# Side-chain substitutions in an antibody Fv against amicyanin

The target was amicyanin: MKPTFVMLIAAALVTGPALGADHEVMIRGMAFQPASLSVSPGDTVTLVNAEGAAHTATARGGGFDTGRLKRDQSATIRIAAAGSLSYFCKLHPAMKGRIAAR

The starting Fv, with its heavy chain (HC) and light chain (LC) each numbered sequentially, was: VH: QVQLVQSGAEVKKPGASVKVSCKASGYTFTSDDINWVRQAPGQGLEWMGWINPSNGNTDYAQKVQGRVTMTADTSTSTAYMDLRSLRSDDTAVYYCARASYEDVHLFMDVWGQGTTVTVSS VL: DIVMTQTPLSLSVTPGQPASISCKSSQSVVDDNGINWLYWYLQKPGQPPQLLIYEASNRFSGVPDRFSGSGSGTDFTLKISRVEAEDVGIYYCMQSLDSPDTFGQGTKVEIK

In silico complex, binder last:
Amino acid sequence: MKPTFVMLIAAALVTGPALGADHEVMIRGMAFQPASLSVSPGDTVTLVNAEGAAHTATARGGGFDTGRLKRDQSATIRIAAAGSLSYFCKLHPAMKGRIAAR
Amino acid sequence: QVQLVQSGAEVKKPGASVKVSCKASGYTFTSDDINWVRQAPGQGLEWMGWINPSNGNTDYAQKVQGRVTMTADTSTSTAYMDLRSLRSDDTAVYYCARASYEDVHLFMDVWGQGTTVTVSS
Amino acid sequence: DIVMTQTPLSLSVTPGQPASISCKSSQSVVDDNGINWLYWYLQKPGQPPQLLIYEASNRFSGVPDRFSGSGSGTDFTLKISRVEAEDVGIYYCMQSLDSPDTFGQGTKVEIK
Repeated sequence: MKPTFVMLIAAALVTGPALGADHEVMIRGMAFQPASLSVSPGDTVTLVNAEGAAHTATARGGGFDTGRLKRDQSATIRIAAAGSLSYFCKLHPAMKGRIAAR
Repeated sequence: QVQLVQSGAEVKKPGASVKVSCKASGYTFTSDDINWVRQAPGQGLEWMGWINPSNGNTDYAQKVQGRVTMTADTSTSTAYMDLRSLRSDDTAVYYCARASYEDVHLFMDVWGQGTTVTVSS
Repeated sequence: DIVMTQTPLSLSVTPGQPASISCKSSQSVVDDNGINWLYWYLQKPGQPPQLLIYEASNRFSGVPDRFSGSGSGTDFTLKISRVEAEDVGIYYCMQSLDSPDTFGQGTKVEIK
């Protein structure tokens, strides 16, 4: 995989047309990195699988499901409301993550 | 019982498009991926791609990238495969298949009956 | 793309005798956790494919125990301990480690 360098410490709070910040969760080492993520309502989270094992990021209670991400595949989810979402990998249920939106 | 029922046979001319439907029943449509696999006459199986019905994400085989669009309508539990700019070598039986996550394993366990698409001048 | 190569491409078997089909991949189909993303399918005449074996060696529900899969990495085998008339069809291996999923060429099994 050839990740694009982050060229900007792009301020997620730039006051253009109602933009939320985008956050990245890397899937590596059988883990979501970071496993715990703080965001704001309106932000997006992009999950990127950086390893050879396939993974999902699936919210408990049905809030989102990325489906299967093979090596270098990604999915972006939108965080619409304040609250906490616990999620896991359907292929590896011990892999857990949490997104808290305040 | 889990079923995938596909639309009927199609005859098309080169340059046209075809849209094959795959109606799912007997399970939660948004919980499992739908794969599309085709088989040219007398030939083997060729994977075309899949769609995640819960969010519309897709993964396409490079060979059909740019000509295929896979969609899902959750209100009717129906997946669609739209193949554009048809050529004679697109003549095949097109299958949809559910990829189930049962017991933390992923496998294509249920297949539709197939849709024959014939592309001829 | 990972190329899947099956041998033989055709097999004619006396009923009650064993059959063995080889599948070799151009690259390893083992993930970082040791799971083989290798599948076997049977396509009976006039039917869609049906799953026989997942993860190289696990029989899918309802598949008779005369079918067994083995192998790891790049070399895989499907065995039928005693071929029956209902086993006629084309057998495919498939890998799902890398995109795209790819199938072997198929092995046609016939009764002689």

All structures and outcomes described here were computed, and none was measured.

## Trial 1: HC Y101S

Judged against the starting design, the first incumbent, the HC Y101S variant's predicted hold on the target was far looser. In CDR-H3, the tyrosine had rested against target T56, K90 and L91. With serine, the complex could not be modelled reliably, plausibly because so small a side chain cannot cover the surface that the ring did. The tyrosine was kept.

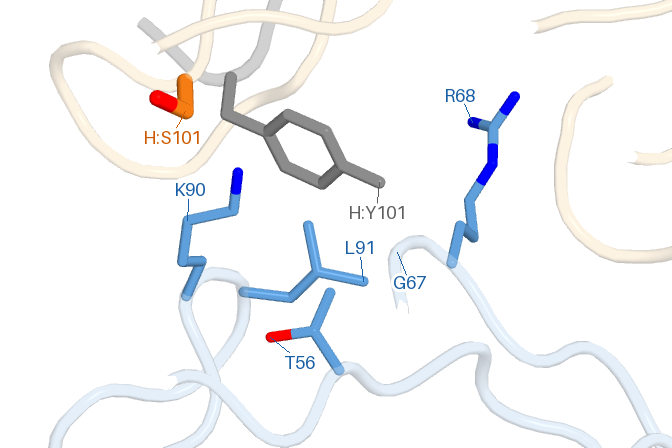
HC Y101S is shown with the old side chain in gray, the new one in orange, and target T56, G67, R68, K90 and L91 in blue. These views use one predicted model apiece and draw its polar contacts as dashes; the text counts only contacts that most of the models share.

## Trial 2: LC S99T

LC S99T, applied to this binder, yielded predicted binding roughly equivalent to the incumbent's. The CDR-L3 serine had only grazed target K70 and Q73, whereas threonine hydrogen-bonded to both, and LC W37 and LC S96 added contacts with target R68. Surface hydrogen bonds often just replace bonds to water, which may explain the lack of benefit. The substitution was set aside.

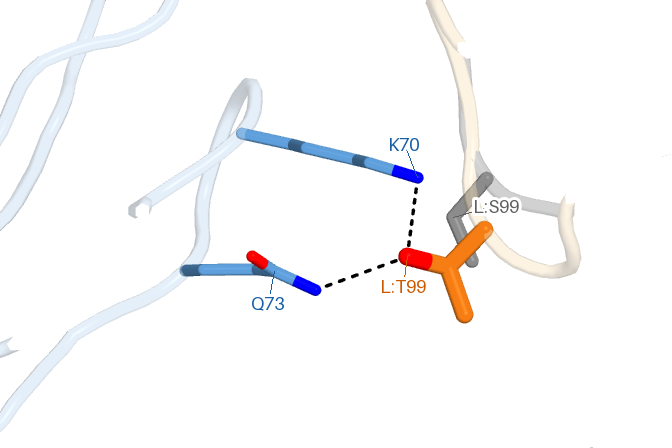
LC S99T is shown beside target K70 and Q73.

## Trial 3: HC L106V

The predicted binding outcome for HC L106V, compared with the incumbent, was a gain. Leucine and valine both lay against target R68 from this CDR-H3 position. LC W37 now reached R68 as well, while LC D31, N33 and W37 lost their packing with target A53, M30 and A54, respectively. The shorter side chain may have let the binder settle better around the arginine, though the contact changes were mixed. This variant became the incumbent.

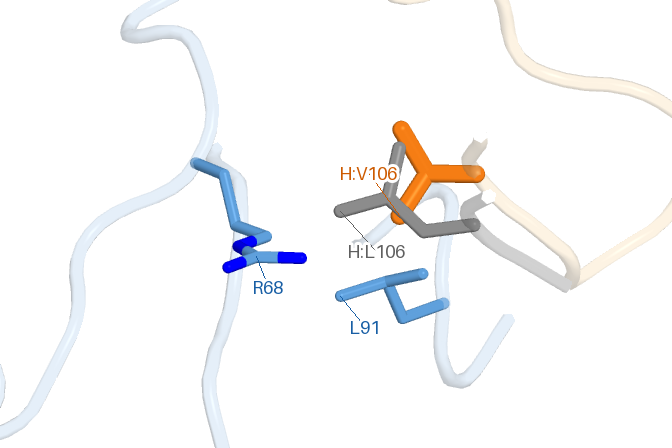
HC L106V is shown with target R68 and L91.

## Trial 4: HC V106M

For HC V106M, predicted binding to the target was lower. Methionine still met target R68, and LC D31 and N33 regained their contacts with target A53 and M30. Since valine had now outranked two longer side chains, the position appeared to prefer a compact one. Valine stayed.

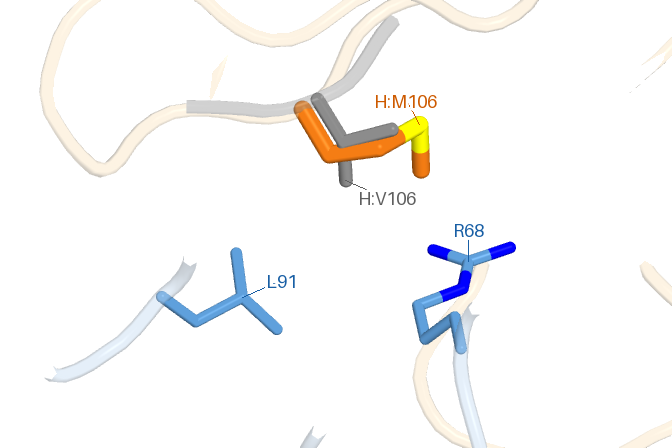
HC V106M is shown next to target R68 and L91.

## Trial 5: HC Y101E

Swapped into the incumbent, HC Y101E severely impaired predicted binding. Where the tyrosine had covered target T56, K90 and L91, the glutamate variant had no dependable placement on the target. An acid might seem a natural partner for K90, but charge apparently could not stand in for a broad aromatic surface. The incumbent was unchanged.

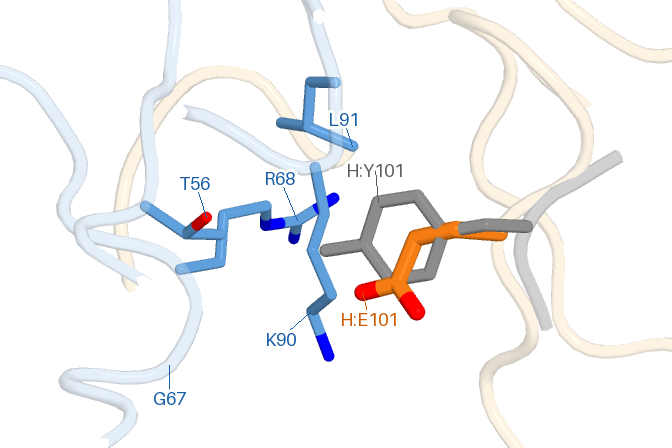
HC Y101E is shown among target T56, G67, R68, K90 and L91.

## Trial 6: LC W37Q

The binder was modified through LC W37Q, and its predicted affinity fell. The CDR-L1 tryptophan had leaned on target R68 and L91, while glutamine made no lasting contact. A new hydrogen bond from the LC S96 backbone to target K70 seemingly did not make up for the lost packing in this incumbent. Tryptophan was retained.

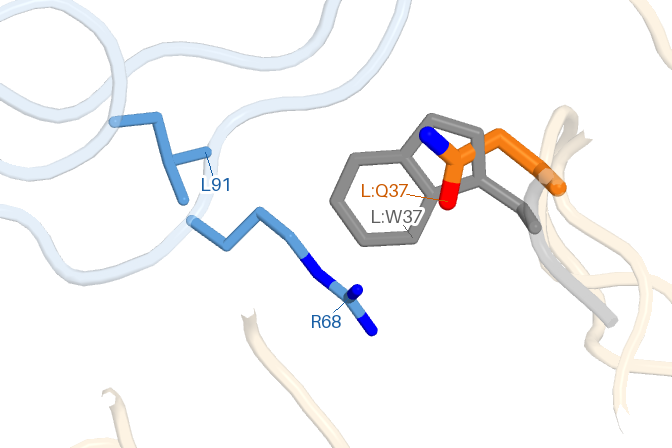
LC W37Q is shown with target R68 and L91.

## Trial 7: LC D31M

Judged against the incumbent, the LC D31M variant's modelled hold was much looser. This CDR-L1 aspartate had only brushed target G52 and A53, yet methionine left the binding geometry uncertain. Such slight contacts did not explain so large a loss, although the aspartate may have helped shape its own loop. The substitution was dropped.

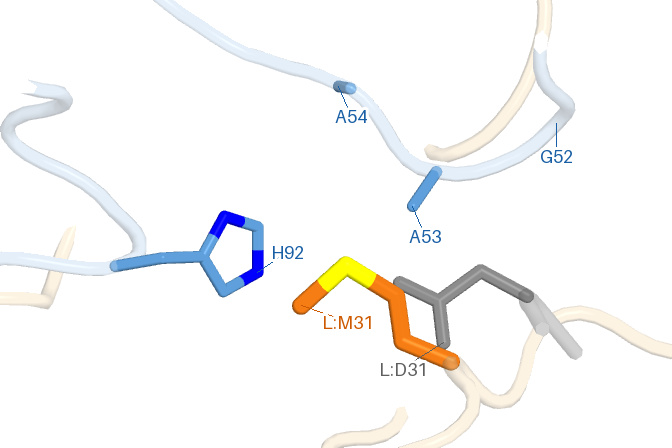
LC D31M is shown near target G52, A53, A54 and H92.

## Trial 8: LC N33Y

LC N33Y, applied to the incumbent, yielded a binder predicted to be tighter. The CDR-L1 asparagine had hydrogen-bonded to target H92. Tyrosine instead spread across target M30, E51 and A53, and formed hydrogen bonds with E51 and the M30 backbone. LC D31 and W37 also recovered their packing with target A53 and A54. A ring tipped with a hydroxyl probably suited these loops because they offer both nonpolar surface and polar partners. The substitution was carried forward with HC L106V.

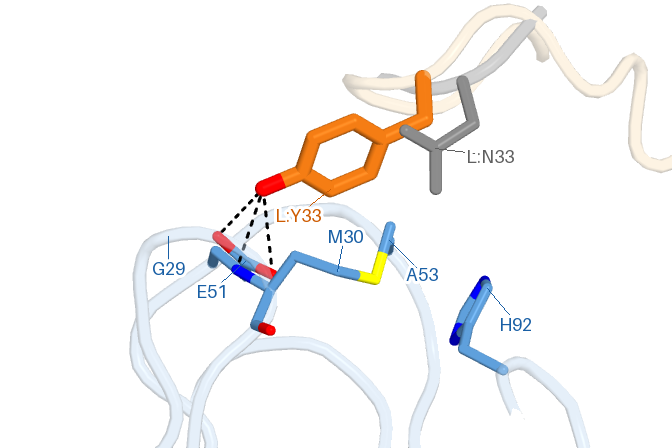
LC N33Y is shown with target G29, M30, E51, A53 and H92.

## Trial 9: HC N52D

With the new incumbent as the point of comparison, the computed binding outcome for HC N52D was a loss. The CDR-H2 asparagine had hydrogen-bonded to the backbone of target D65 and T66. Aspartate lacks the amide donor and put a negative charge close to D65, both likely costs. Elsewhere, the HC S31 backbone lost its bond to target K90, while HC N55 and N57 picked up contact with target M7. Asparagine remained.

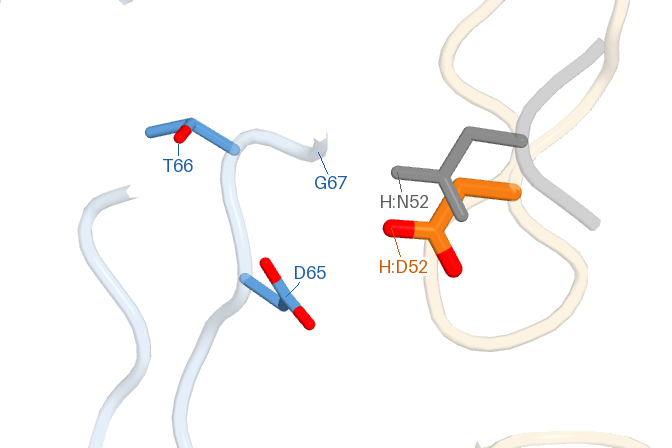
HC N52D is shown beside target D65, T66 and G67.

## Trial 10: HC Y101Q

For HC Y101Q, predicted binding was far lower. In this incumbent, tyrosine had both covered target T56, K90 and L91 and bonded to the R68 backbone. Glutamine engaged only K90, through packing and a bond to its backbone, and HC S31 lost its bond to that lysine. Together with the serine and glutamate results, this suggested that polar contacts could not replace the ring. Tyrosine was again kept.

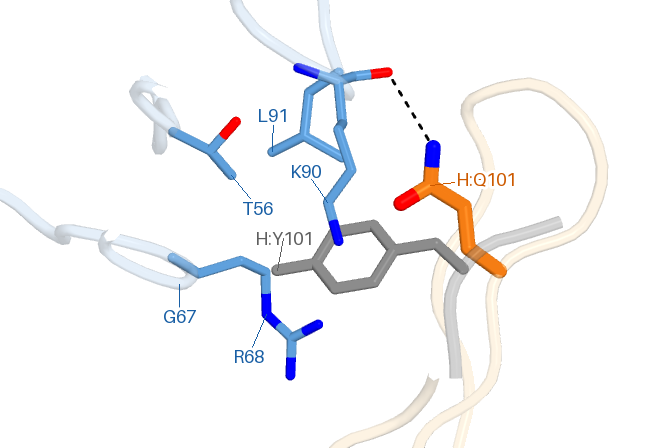
HC Y101Q is shown with target T56, G67, R68, K90 and L91.

## Trial 11: HC V104F

Swapped into the incumbent, HC V104F did not appreciably alter predicted binding. At this CDR-H3 position, both side chains sat against target L91 and P93. The ring found no additional partner, so valine probably already covered the useful part of that nonpolar patch. The substitution was not adopted.

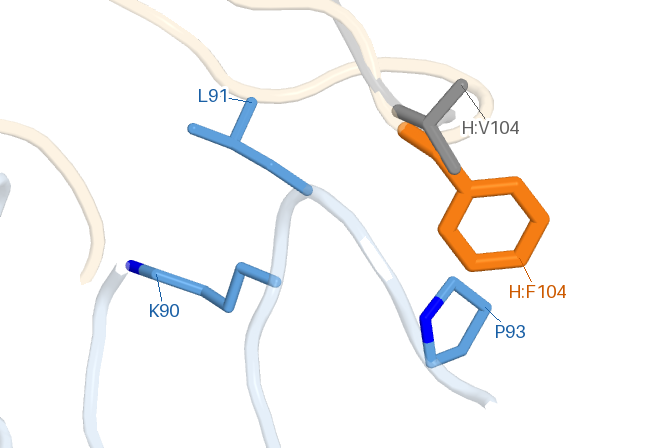
HC V104F is shown near target K90, L91 and P93.

## Trial 12: LC W37E

The binder was modified through LC W37E, and its predicted affinity held about steady. Tryptophan had contacted target A54, R68 and L91, whereas glutamate only skimmed R68. New hydrogen bonds joined the backbones of LC D32 and target G52, and the LC S96 backbone and target K70.

Attraction to the arginine may explain why glutamate was tolerated where glutamine was not. However, LC Y33 had arrived between the two trials and might have steadied the loop, so charge could not be given the credit. The incumbent kept its tryptophan.

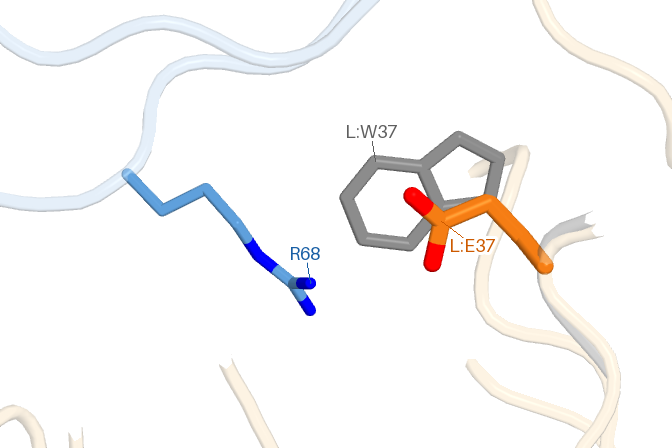
LC W37E is shown with target R68, with the old binder laid onto the new pose.

## Trial 13: LC S99Y

Judged against the incumbent, the LC S99Y variant's predicted hold was far looser. Tyrosine pressed against target K70 and Q73, which serine had scarcely reached, and the LC S96 backbone gained a bond to K70. These contacts did not account for the loss, but the tolerance of threonine suggested room for only a small residue. Serine stayed.

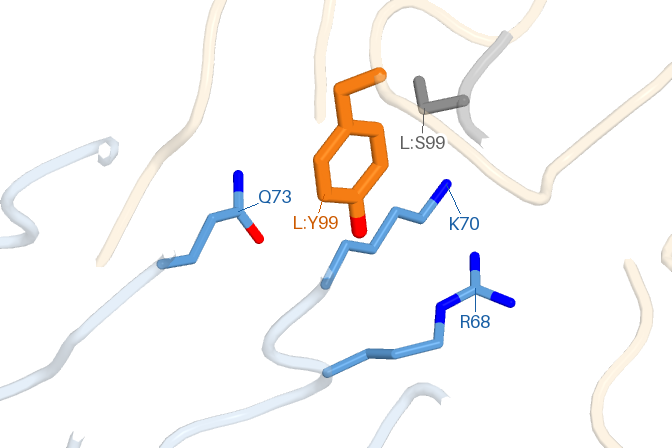
LC S99Y is shown beside target R68, K70 and Q73.

## Trial 14: LC Y39Q

LC Y39Q, applied to this binder, yielded much weaker predicted binding. The CDR-L1 tyrosine had made only glancing contact with target R68, but without it no trustworthy arrangement of the complex emerged. The ring may have supported neighbouring binder loops, a role that target contacts would not reveal. The incumbent stood.

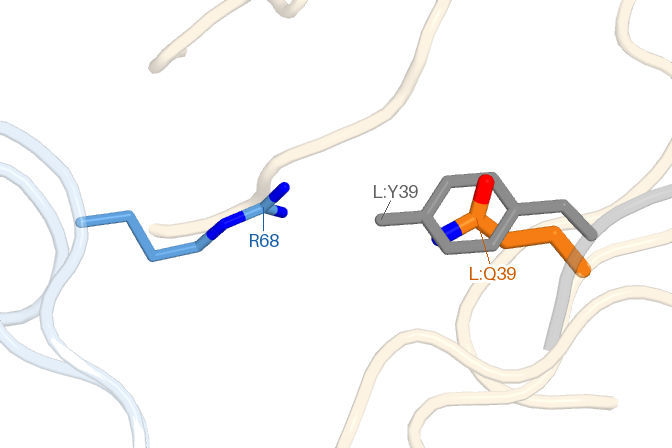
LC Y39Q is shown near target R68.

## Trial 15: HC N55I

The predicted binding outcome for HC N55I, relative to the incumbent, was a large gain. The CDR-H2 asparagine had hydrogen-bonded to the backbone of target D65, whereas isoleucine nestled against F64, D65, T66 and I77. HC N52 gained packing with target T66 and G67, as did HC S54 with D65, while LC W37 lost target A54. Burying a branched hydrocarbon against the nonpolar F64 and I77 was probably worth more than the bond it replaced. This variant became the incumbent.

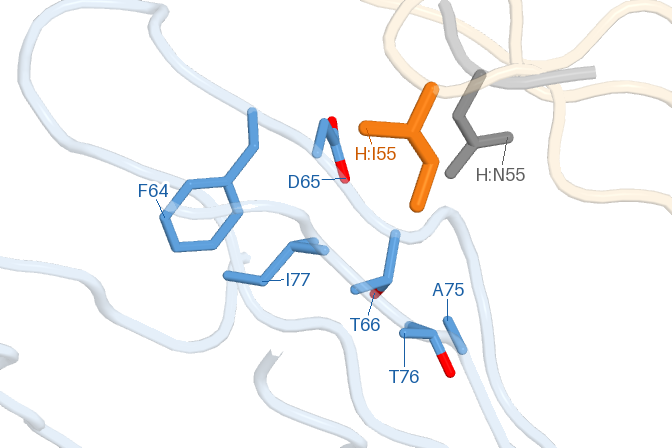
HC N55I is shown with target F64, D65, T66, A75, T76 and I77.

## What amicyanin wants from a binder

The best design overall combined HC N55I + HC L106V + LC N33Y and was predicted to bind far better than the start, with a confidently modelled interface.

Its sequence was: VH: QVQLVQSGAEVKKPGASVKVSCKASGYTFTSDDINWVRQAPGQGLEWMGWINPSIGNTDYAQKVQGRVTMTADTSTSTAYMDLRSLRSDDTAVYYCARASYEDVHVFMDVWGQGTTVTVSS VL: DIVMTQTPLSLSVTPGQPASISCKSSQSVVDDYGINWLYWYLQKPGQPPQLLIYEASNRFSGVPDRFSGSGSGTDFTLKISRVEAEDVGIYYCMQSLDSPDTFGQGTKVEIK

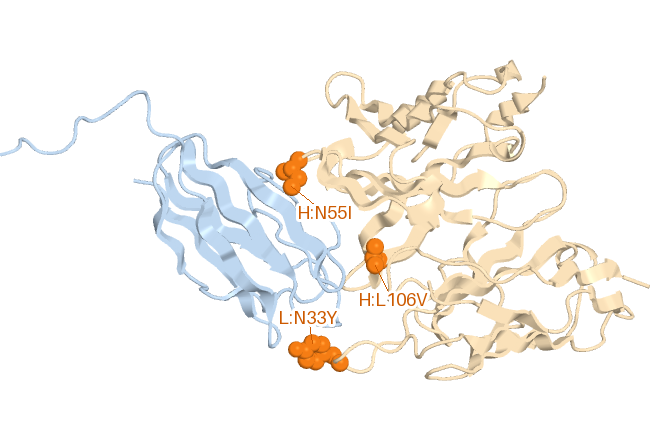
The whole complex is shown with amicyanin in pale blue, the binder in pale orange, and the side chains from HC N55I + HC L106V + LC N33Y as orange spheres.

The predictions favored tyrosine at HC 101 across target T56, K90 and L91, another tyrosine at LC 33 against target M30, E51 and A53, and a branched hydrophobic residue at HC 55 reaching target F64 and I77. Beside target R68, they preferred compact valine at HC 106, while either valine or phenylalanine at HC 104 served for target L91 and P93. Tryptophan at LC 37 beat glutamine, although glutamate matched it in a later background. The salt bridge from LC D101 to target K70 and the hydrogen bond from HC D59 to target Q73 were present in the best design but never tested.

The predictions disfavored polar, nonaromatic replacements for HC Y101, longer side chains at HC 106, an acid at HC 52 beside target D65, and a bulky ring at LC 99. They also favored keeping LC D31 and LC Y39, where light contact with the target did not make substitution safe.